A nanobody against a Streptomyces DUF7683 domain

The target is a DUF7683 domain-containing protein from Streptomyces.

Target sequence: MSCLITSYRIDSDFPDGETDVSDLDVRVLADLIGVPTDRLVDVYRLEERHTAVLGPLTGIEFDLGTREYFLEAVAD

Starting nanobody, numbered sequentially along the chain: QVQLQESGGGLVQAGGSLRLSCAASEHFRRIFALGWFRQAPGKEREFVAAIRATGGSTYYADSVKGRFTISRDNAKRTQYLQMSSLKPEDTAVYYCAAARGLLGIEEEEGYDYWGQGTQVTVSS

Here is the predicted structure of the unmutated complex.
């Protein structure tokens, strides 16, 4: 399982940042997203309820006023 | 409307090289993967290469591994396909594509935006 948290400025179609979060417990990520662990694949838009949990876990300084963030999950 | 425009195609001798470029002309919602496909006359369009818009993951069809390299420059909204050791069998129209997800990026169905194509002709 490979997981990134990626960032996009509000008006950009291409990313401007990424953080590898593959070391986080996949069960925590799946529970946060609201899917079974074996269905945590593809791209999920992160909302304030997600970033409030992920900020402390990752050290990412989320700024939802200027960026959208996504969890990108790819099965191995 | 988002448009993808390929460039860099042309006629090249076998063993030669070409670099294809694909530029996005306008903003649209989030791109997560970029890819290249090709279609030879009388054949179905086939996967060539893909790269995630983030991270370092690249994917290649077996027929081009070791000869083609996909890359991207997110600041320029551009992806590239460096083609080396070209063979007559590589002759095709090459299409760039962009995906709004990560599922099926080695298949046409995984892509949401497509360019109009650029001709590559490899002569012996």
């Amino acid at each position: 399982m490979s997981c990134l948290i990626t960032s996009y400025r509000i008006d950009s179609d291409f990313p401007d940042g990424e953080t590898d979060v593959s070391d986080l417990d996949v069960r925590v990520l799946a529970d946060l997203i609201g899917v079974p662990t074996d269905r945590l694949v593809d791209v999920y838009r992160l909302e304030e309820r997600h970033t409030a949990v992920l900020g402390p876990l990752t050290g990412i300084e989320f700024d939802l006023g200027t960026r959208e963030y996504f969890l990108e999950a790819v099965a191995d | 409307q988002v448009q993808l425009q390929e460039s860099g195609g042309g006629l090249v001798q076998a063993g030669g090289s070409l670099r294809l470029s694909c530029a996005a002309s306008e903003h649209f919602r989030r791109i997560f993967a970029l890819g290249w496909f090709r279609q030879a006359p009388g054949k179905e369009r086939e996967f060539v290469a893909a790269i995630r818009a983030t991270g370092g993951s690249t994917y290649y069809a077996d027929s081009v591994k070791g000869r083609f390299t996909i890359s991207r420059d997110n600041a320029k909204r551009t992806q590239y396909l460096q083609m080396s050791s070209l063979k007559p069998e590589d002759t095709a129209v090459y299409y760039c594509a962009a995906a709004r997800g990560l599922l099926g990026i080695e298949e046409e169905e995984g892509y949401d935006y497509w360019g109009q194509g650029t001709q590559v002709t490899v002569s012996s």

All structures and outcomes here are computed predictions, and no binding has been measured.

The first variant changes binder Arg29 to Gln in CDR1, Arg52 to His in CDR2 and Leu102 to Arg in CDR3. The two arginines form salt bridges with target Glu68 and Glu72, respectively, and the leucine lies against target Val43 and Glu72. Predicted affinity decreases sharply. No reliable complex emerges, and the loss cannot be assigned to any one substitution. The starting sequence remains the working design.

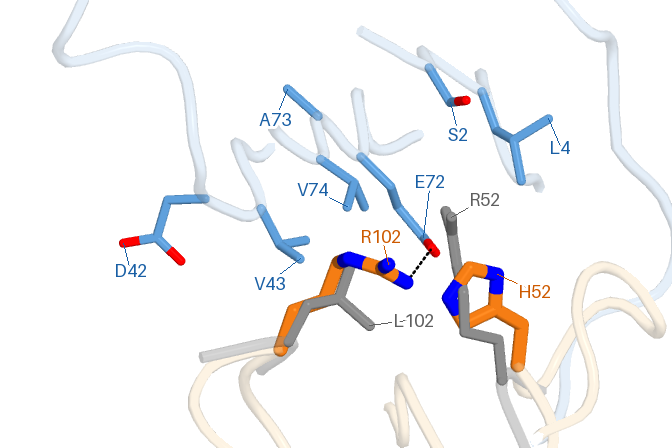
Leu102 to Arg and Arg52 to His near target Asp42, Val43 and Glu72, with old side chains gray, new ones orange and target residues blue. In every panel, a dashed line is a polar contact in that particular model; only those that persist from model to model count as bonds in the text.

Arg30 to Val alters a CDR1 residue that rests on target Tyr8 and Phe70, pairs with Glu68 and hydrogen-bonds to the backbone of Ile10 and Ser12. Predicted affinity increases, and the variant becomes the working design. Valine keeps only the packing against the two rings. The lost polar contacts may not have repaid the cost of ordering and desolvating the arginine.

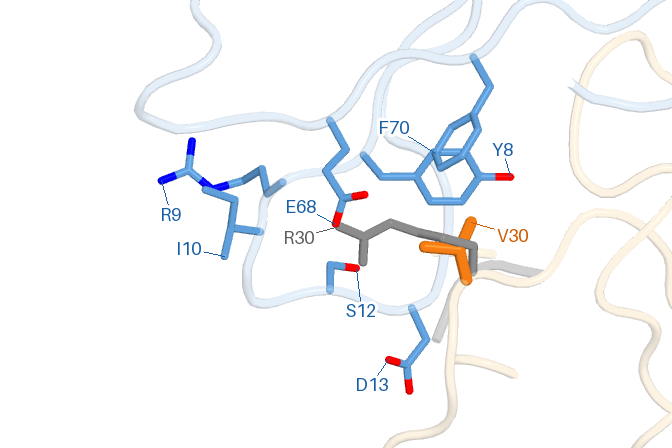
Arg30 to Val beside target Tyr8, Glu68 and Phe70.

Val30 to Ser puts a small polar group where valine meets target Tyr8 and Phe70. Predicted affinity is about the same, so valine stays. Serine touches both rings too, suggesting that this site does not strictly need a hydrophobic side chain.

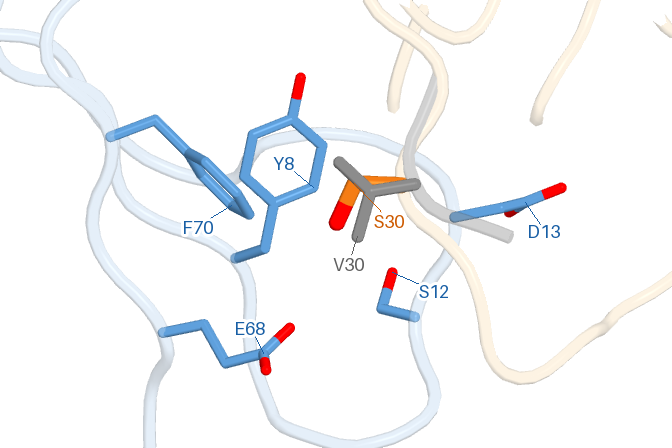
Val30 to Ser beside target Tyr8 and Phe70.

Arg52 to Lys preserves the charge of the CDR2 residue paired with target Glu72. The variant is predicted to bind far worse and has no dependable placement on the target. Charge alone seems insufficient; the reach and hydrogen-bonding geometry of arginine's guanidinium group probably matter.

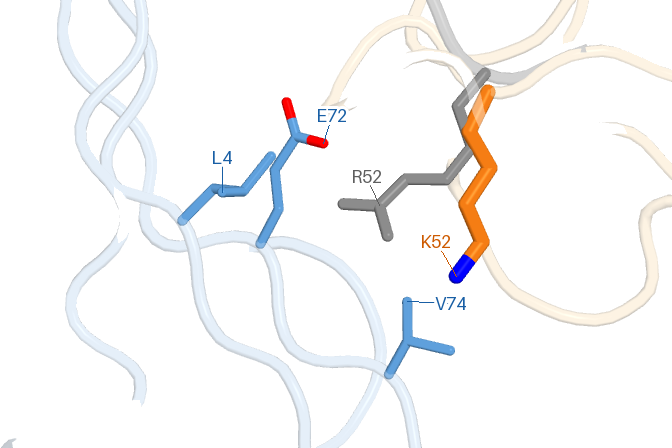
Arg52 to Lys, overlaid on the earlier pose, near target Leu4, Glu72 and Val74.

Leu102 to Tyr enlarges a CDR3 residue that packs against target Val43 and Glu72 while its backbone hydrogen-bonds to Asp42. Predicted affinity is much lower, and leucine is retained. The binding geometry becomes uncertain, perhaps because a rigid ring cannot fit the space that leucine fills.

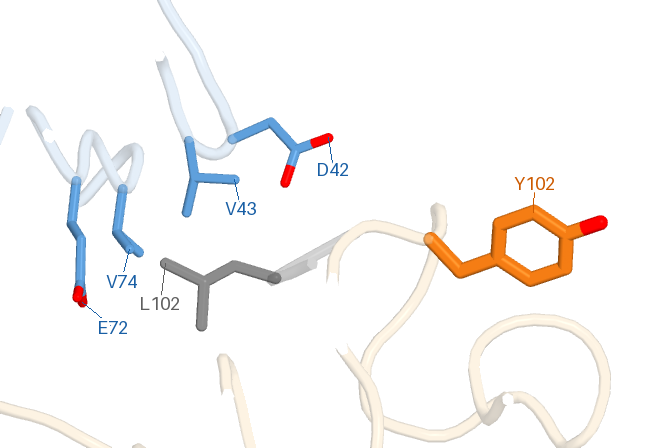
Leu102 to Tyr, overlaid on the earlier pose, near target Asp42, Val43 and Glu72.

Gly55 to Lys adds a side chain in CDR2, where the glycine backbone hydrogen-bonds to target Glu18. Predicted affinity hardly changes, and glycine stays. The bond is lost, but lysine lies against target Leu4 and binder Thr54 gains packing with target Glu72, which may be an even trade.

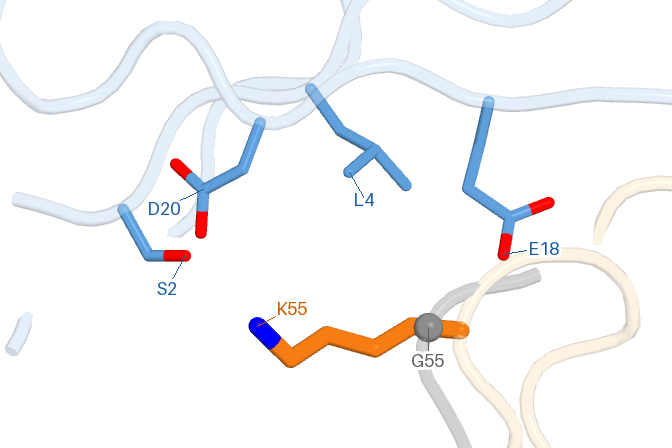
Gly55 to Lys near target Leu4 and Glu18.

Val30 to Lys comes together with Ala53 to Thr in CDR2. The valine touches target Tyr8 and Phe70, and the alanine touches target Pro15. Predicted affinity increases greatly, and both substitutions enter the working design. Lys30 keeps the ring contacts, forms a salt bridge with target Glu68 and hydrogen-bonds to the backbone of Arg9, Ile10 and Ser12. Thr53 covers target Phe14 as well as Pro15, while binder Arg77 loses its salt bridge with target Asp13. Lysine's compact charged tip may suit this loop better than the original arginine, but the threonine could equally account for the gain.

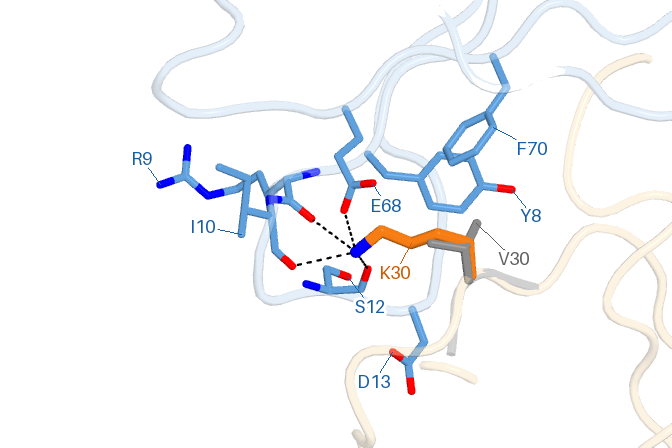
Val30 to Lys among target Tyr8, Arg9, Ile10, Ser12, Glu68 and Phe70.

Leu34 to Ile moves the branch point of a CDR1 side chain that contacts target Phe14. The variant is predicted to bind much worse and is set aside. Isoleucine still reaches the ring, but binder Asn74, in the framework, loses its packing with target Phe14 and Pro15. Branching nearer the backbone may distort the surface that receives this target loop.

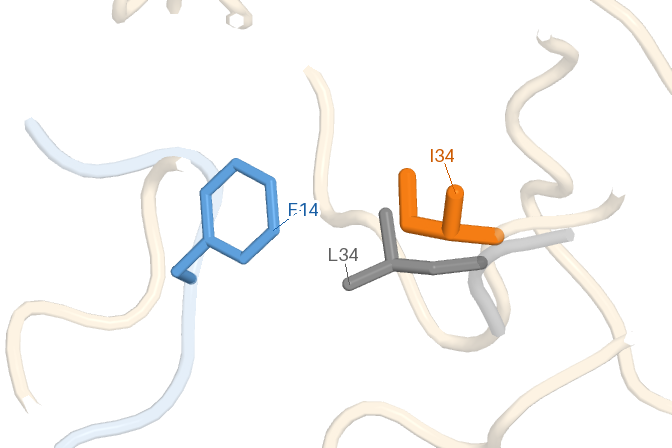
Leu34 to Ile beside target Phe14.

Gly55 to Pro constrains the backbone that bonds to target Glu18. A large decrease in predicted affinity follows. Proline, which has no amide hydrogen to donate, contacts target Leu4 instead. In CDR1, Phe28, Lys30 and Ile31 lose hydrogen bonds to target Asp13, Arg9 and Tyr8, respectively. Although binder Thr54 gains packing and Arg77 recovers its salt bridge, a reshaped CDR2 may seat the whole binder less well.

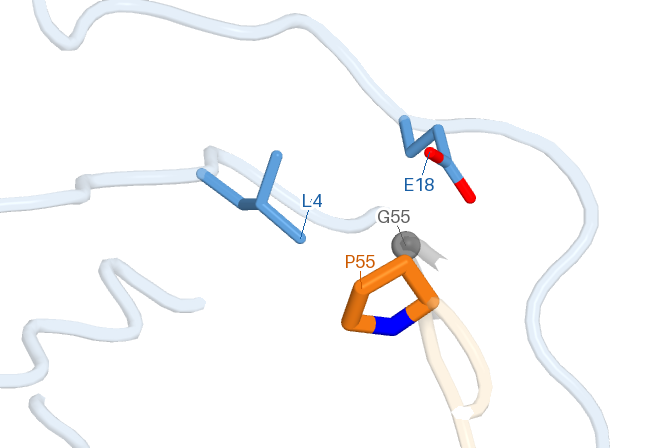
Gly55 to Pro near target Leu4 and Glu18.

Leu34 to Phe and Arg52 to Met together alter the contact with target Phe14 and the salt bridge with target Glu72. Predicted affinity is far lower, and neither is kept. No convincing complex is modelled. Methionine cannot form the salt bridge, though crowding by phenylalanine may also contribute.

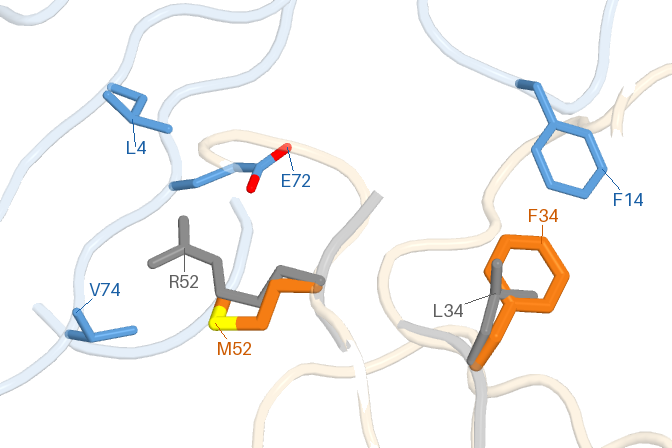
Arg52 to Met and Leu34 to Phe, overlaid on the earlier pose, near target Phe14 and Glu72.

Arg52 to Ser, made alone, shortens and neutralizes the partner of target Glu72. Predicted affinity decreases steeply, and the binder finds no settled orientation. Like the lysine variant, this suggests that the arginine anchors the interface.

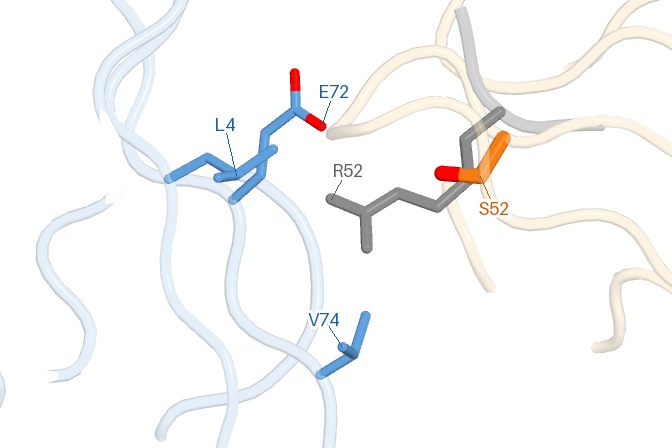
Arg52 to Ser, overlaid on the earlier pose, near target Leu4, Glu72 and Val74.

Ile31 to His changes a CDR1 residue whose side chain meets target Phe14 and whose backbone hydrogen-bonds to Tyr8 and the backbone of Asp13. This variant is predicted to bind far worse, so isoleucine stays. The new contacts cannot be assigned reliably. A polar ring probably packs poorly here and may pull the backbone bonds out of line.

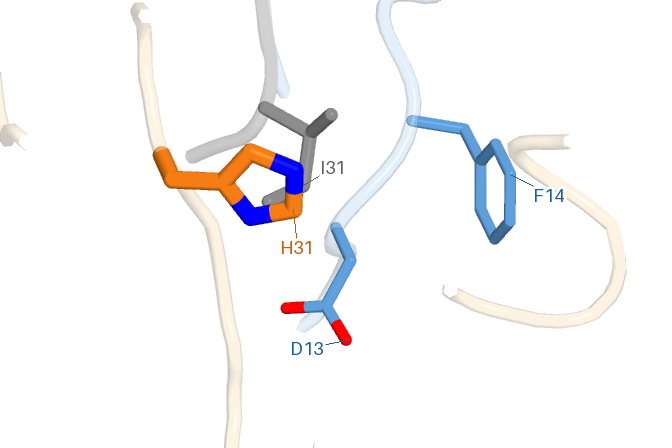
Ile31 to His beside target Asp13 and Phe14.

Gly55 to Ala adds just a methyl group to the residue bonded to target Glu18. Predicted affinity is much lower, and the working design is unchanged. Alanine only grazes target Leu4 and Glu18. Binder Thr54 gains packing with target Glu72, but Phe28 loses its hydrogen bond to target Asp13, and Lys30 those to target Arg9 and Ile10. As with proline, the cost in this background may lie partly in a disturbance of CDR1.

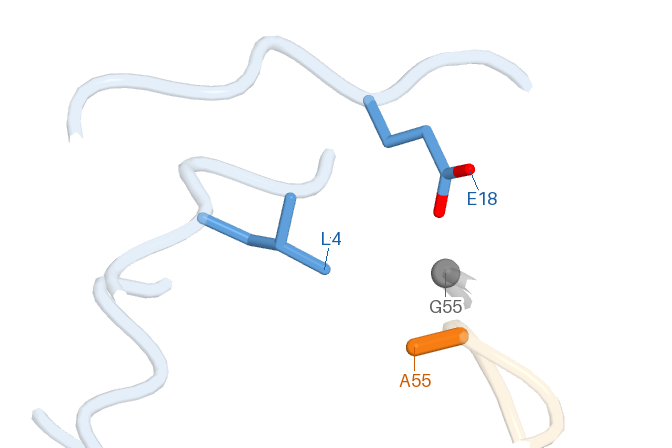
Gly55 to Ala near target Leu4 and Glu18.

Thr54 to Ser removes a methyl group from a CDR2 residue that sits on target Thr6 and Pro15 and hydrogen-bonds to Glu72. Predicted affinity is higher, and serine joins the working design. It makes only glancing contacts, while binder Arg77 regains its salt bridge with target Asp13. Less bulk may let the binder settle more comfortably, but the local contacts do not explain the gain.

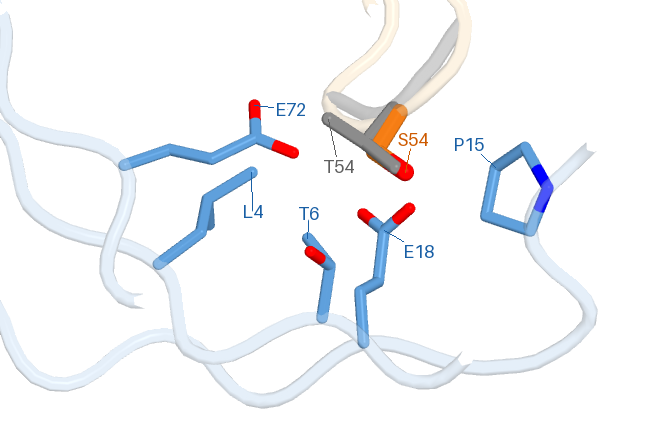
Thr54 to Ser among target Thr6, Pro15, Glu18 and Glu72.

Phe28 to Leu, Lys30 to Ile and Phe32 to His are combined in CDR1. Phe28 has no persistent contact, Lys30 holds target Glu68 and the backbone around Ile10, and Phe32 nestles among target Tyr8, Val43, Phe70 and Glu72. Predicted affinity decreases, and the set is dropped. Leu28 packs and hydrogen-bonds with target Asp13, His32 keeps its packing and adds hydrogen bonds to target Tyr8 and Glu72, and binder Arg29 pairs with target Glu68. Ile30 retains only the ring contacts. Losing the lysine's bonds or burying a polar histidine may outweigh the additions.

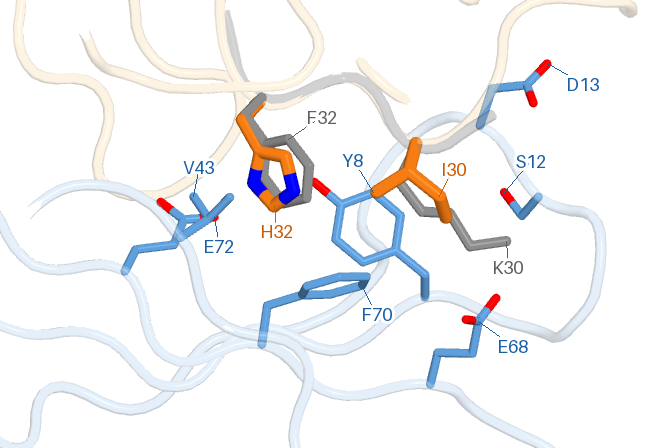
Lys30 to Ile and Phe32 to His near target Tyr8, Val43, Glu68, Phe70 and Glu72.

Another variant joins Phe28 to Asp, Phe32 to Lys and Gly55 to Arg. Phe28 has no steady partner, Phe32 occupies the patch around target Tyr8 and Phe70, and Gly55 bonds to target Glu18. Predicted affinity is far lower, and none is kept. No trustworthy arrangement is found. Placing a charge in the largely nonpolar patch is a plausible cause, though it is not tested alone.

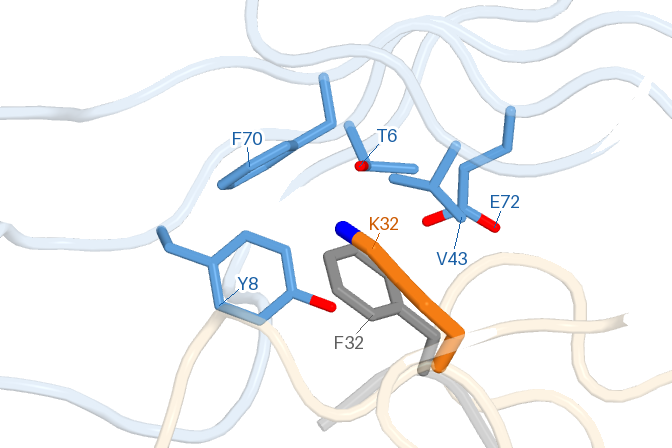
Phe32 to Lys, overlaid on the earlier pose, near target Tyr8, Val43, Phe70 and Glu72.

Phe28 to Ser, Arg29 to Ser and Gly55 to Ser are made together. In the working design, Phe28 lacks a lasting contact, Arg29 merely brushes target Asp13, and Gly55 bonds to target Glu18. The variant is predicted to bind better, and all three are carried forward. The new serines touch the target little or not at all, but binder Ser54 gains a hydrogen bond to target Glu72, and binder Asn74 gains one to the backbone of target Pro15. The benefit seems indirect and cannot be credited to a single substitution.

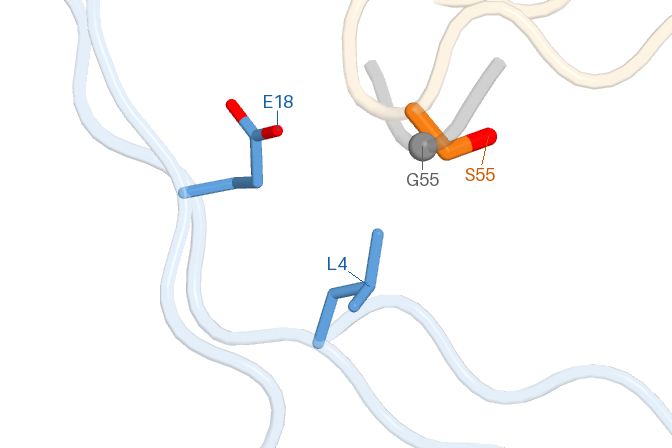
Gly55 to Ser near target Leu4 and Glu18.

Gly101 to Phe adds a ring at a CDR3 position that lightly touches target Asp42 and Val43. Predicted affinity is essentially unchanged, and glycine stays. The ring lies against Asp42, and the backbone of binder Leu103 gains a hydrogen bond to the same residue. A charged loop residue probably offers a phenyl ring little reward.

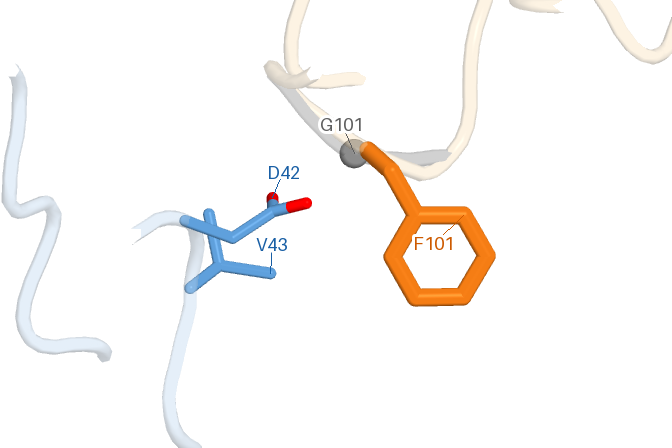
Gly101 to Phe beside target Asp42 and Val43.

The best design overall carries Phe28 to Ser, Arg29 to Ser, Arg30 to Lys, Ala53 to Thr, Thr54 to Ser and Gly55 to Ser. Its predicted affinity is far higher than that of the starting nanobody, and its interface is modelled with confidence.

Final sequence: QVQLQESGGGLVQAGGSLRLSCAASEHSSKIFALGWFRQAPGKEREFVAAIRTSSGSTYYADSVKGRFTISRDNAKRTQYLQMSSLKPEDTAVYYCAAARGLLGIEEEEGYDYWGQGTQVTVSS

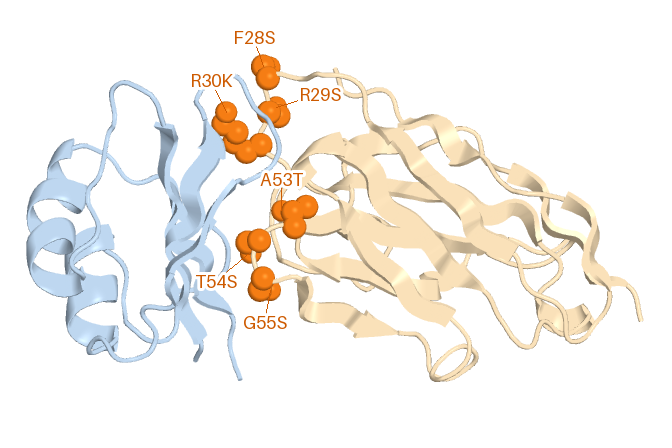
The final complex, with the target pale blue, the binder pale orange and side chains that differ from the start as orange spheres.

The predictions favor a binder that combines closely fitted nonpolar side chains with well-placed positive charges. On the target's strands, they favor Arg52 paired with target Glu72, Phe32 on the patch formed by target Tyr8, Val43 and Phe70, and Leu102 against target Val43. Position 30 tolerates small residues, but the best design has lysine there, reaching target Glu68 and the nearby loop backbone. The target loop from Asp13 to Pro15 is held by binder Ile31, Leu34 and Thr53, helped by framework residues Asn74 and Arg77.

Around this core, the predictions favor serine at binder position 54 and, as a group, at 28, 29 and 55. Position 55 appears to depend on its neighbors and follows no simple size rule, since lysine is neutral in one background while alanine and proline are costly in another. The changes to avoid are replacing Arg52, even with lysine, putting histidine at 31, isoleucine at 34 or tyrosine at 102, and, less certainly, placing a polar or charged residue at 32.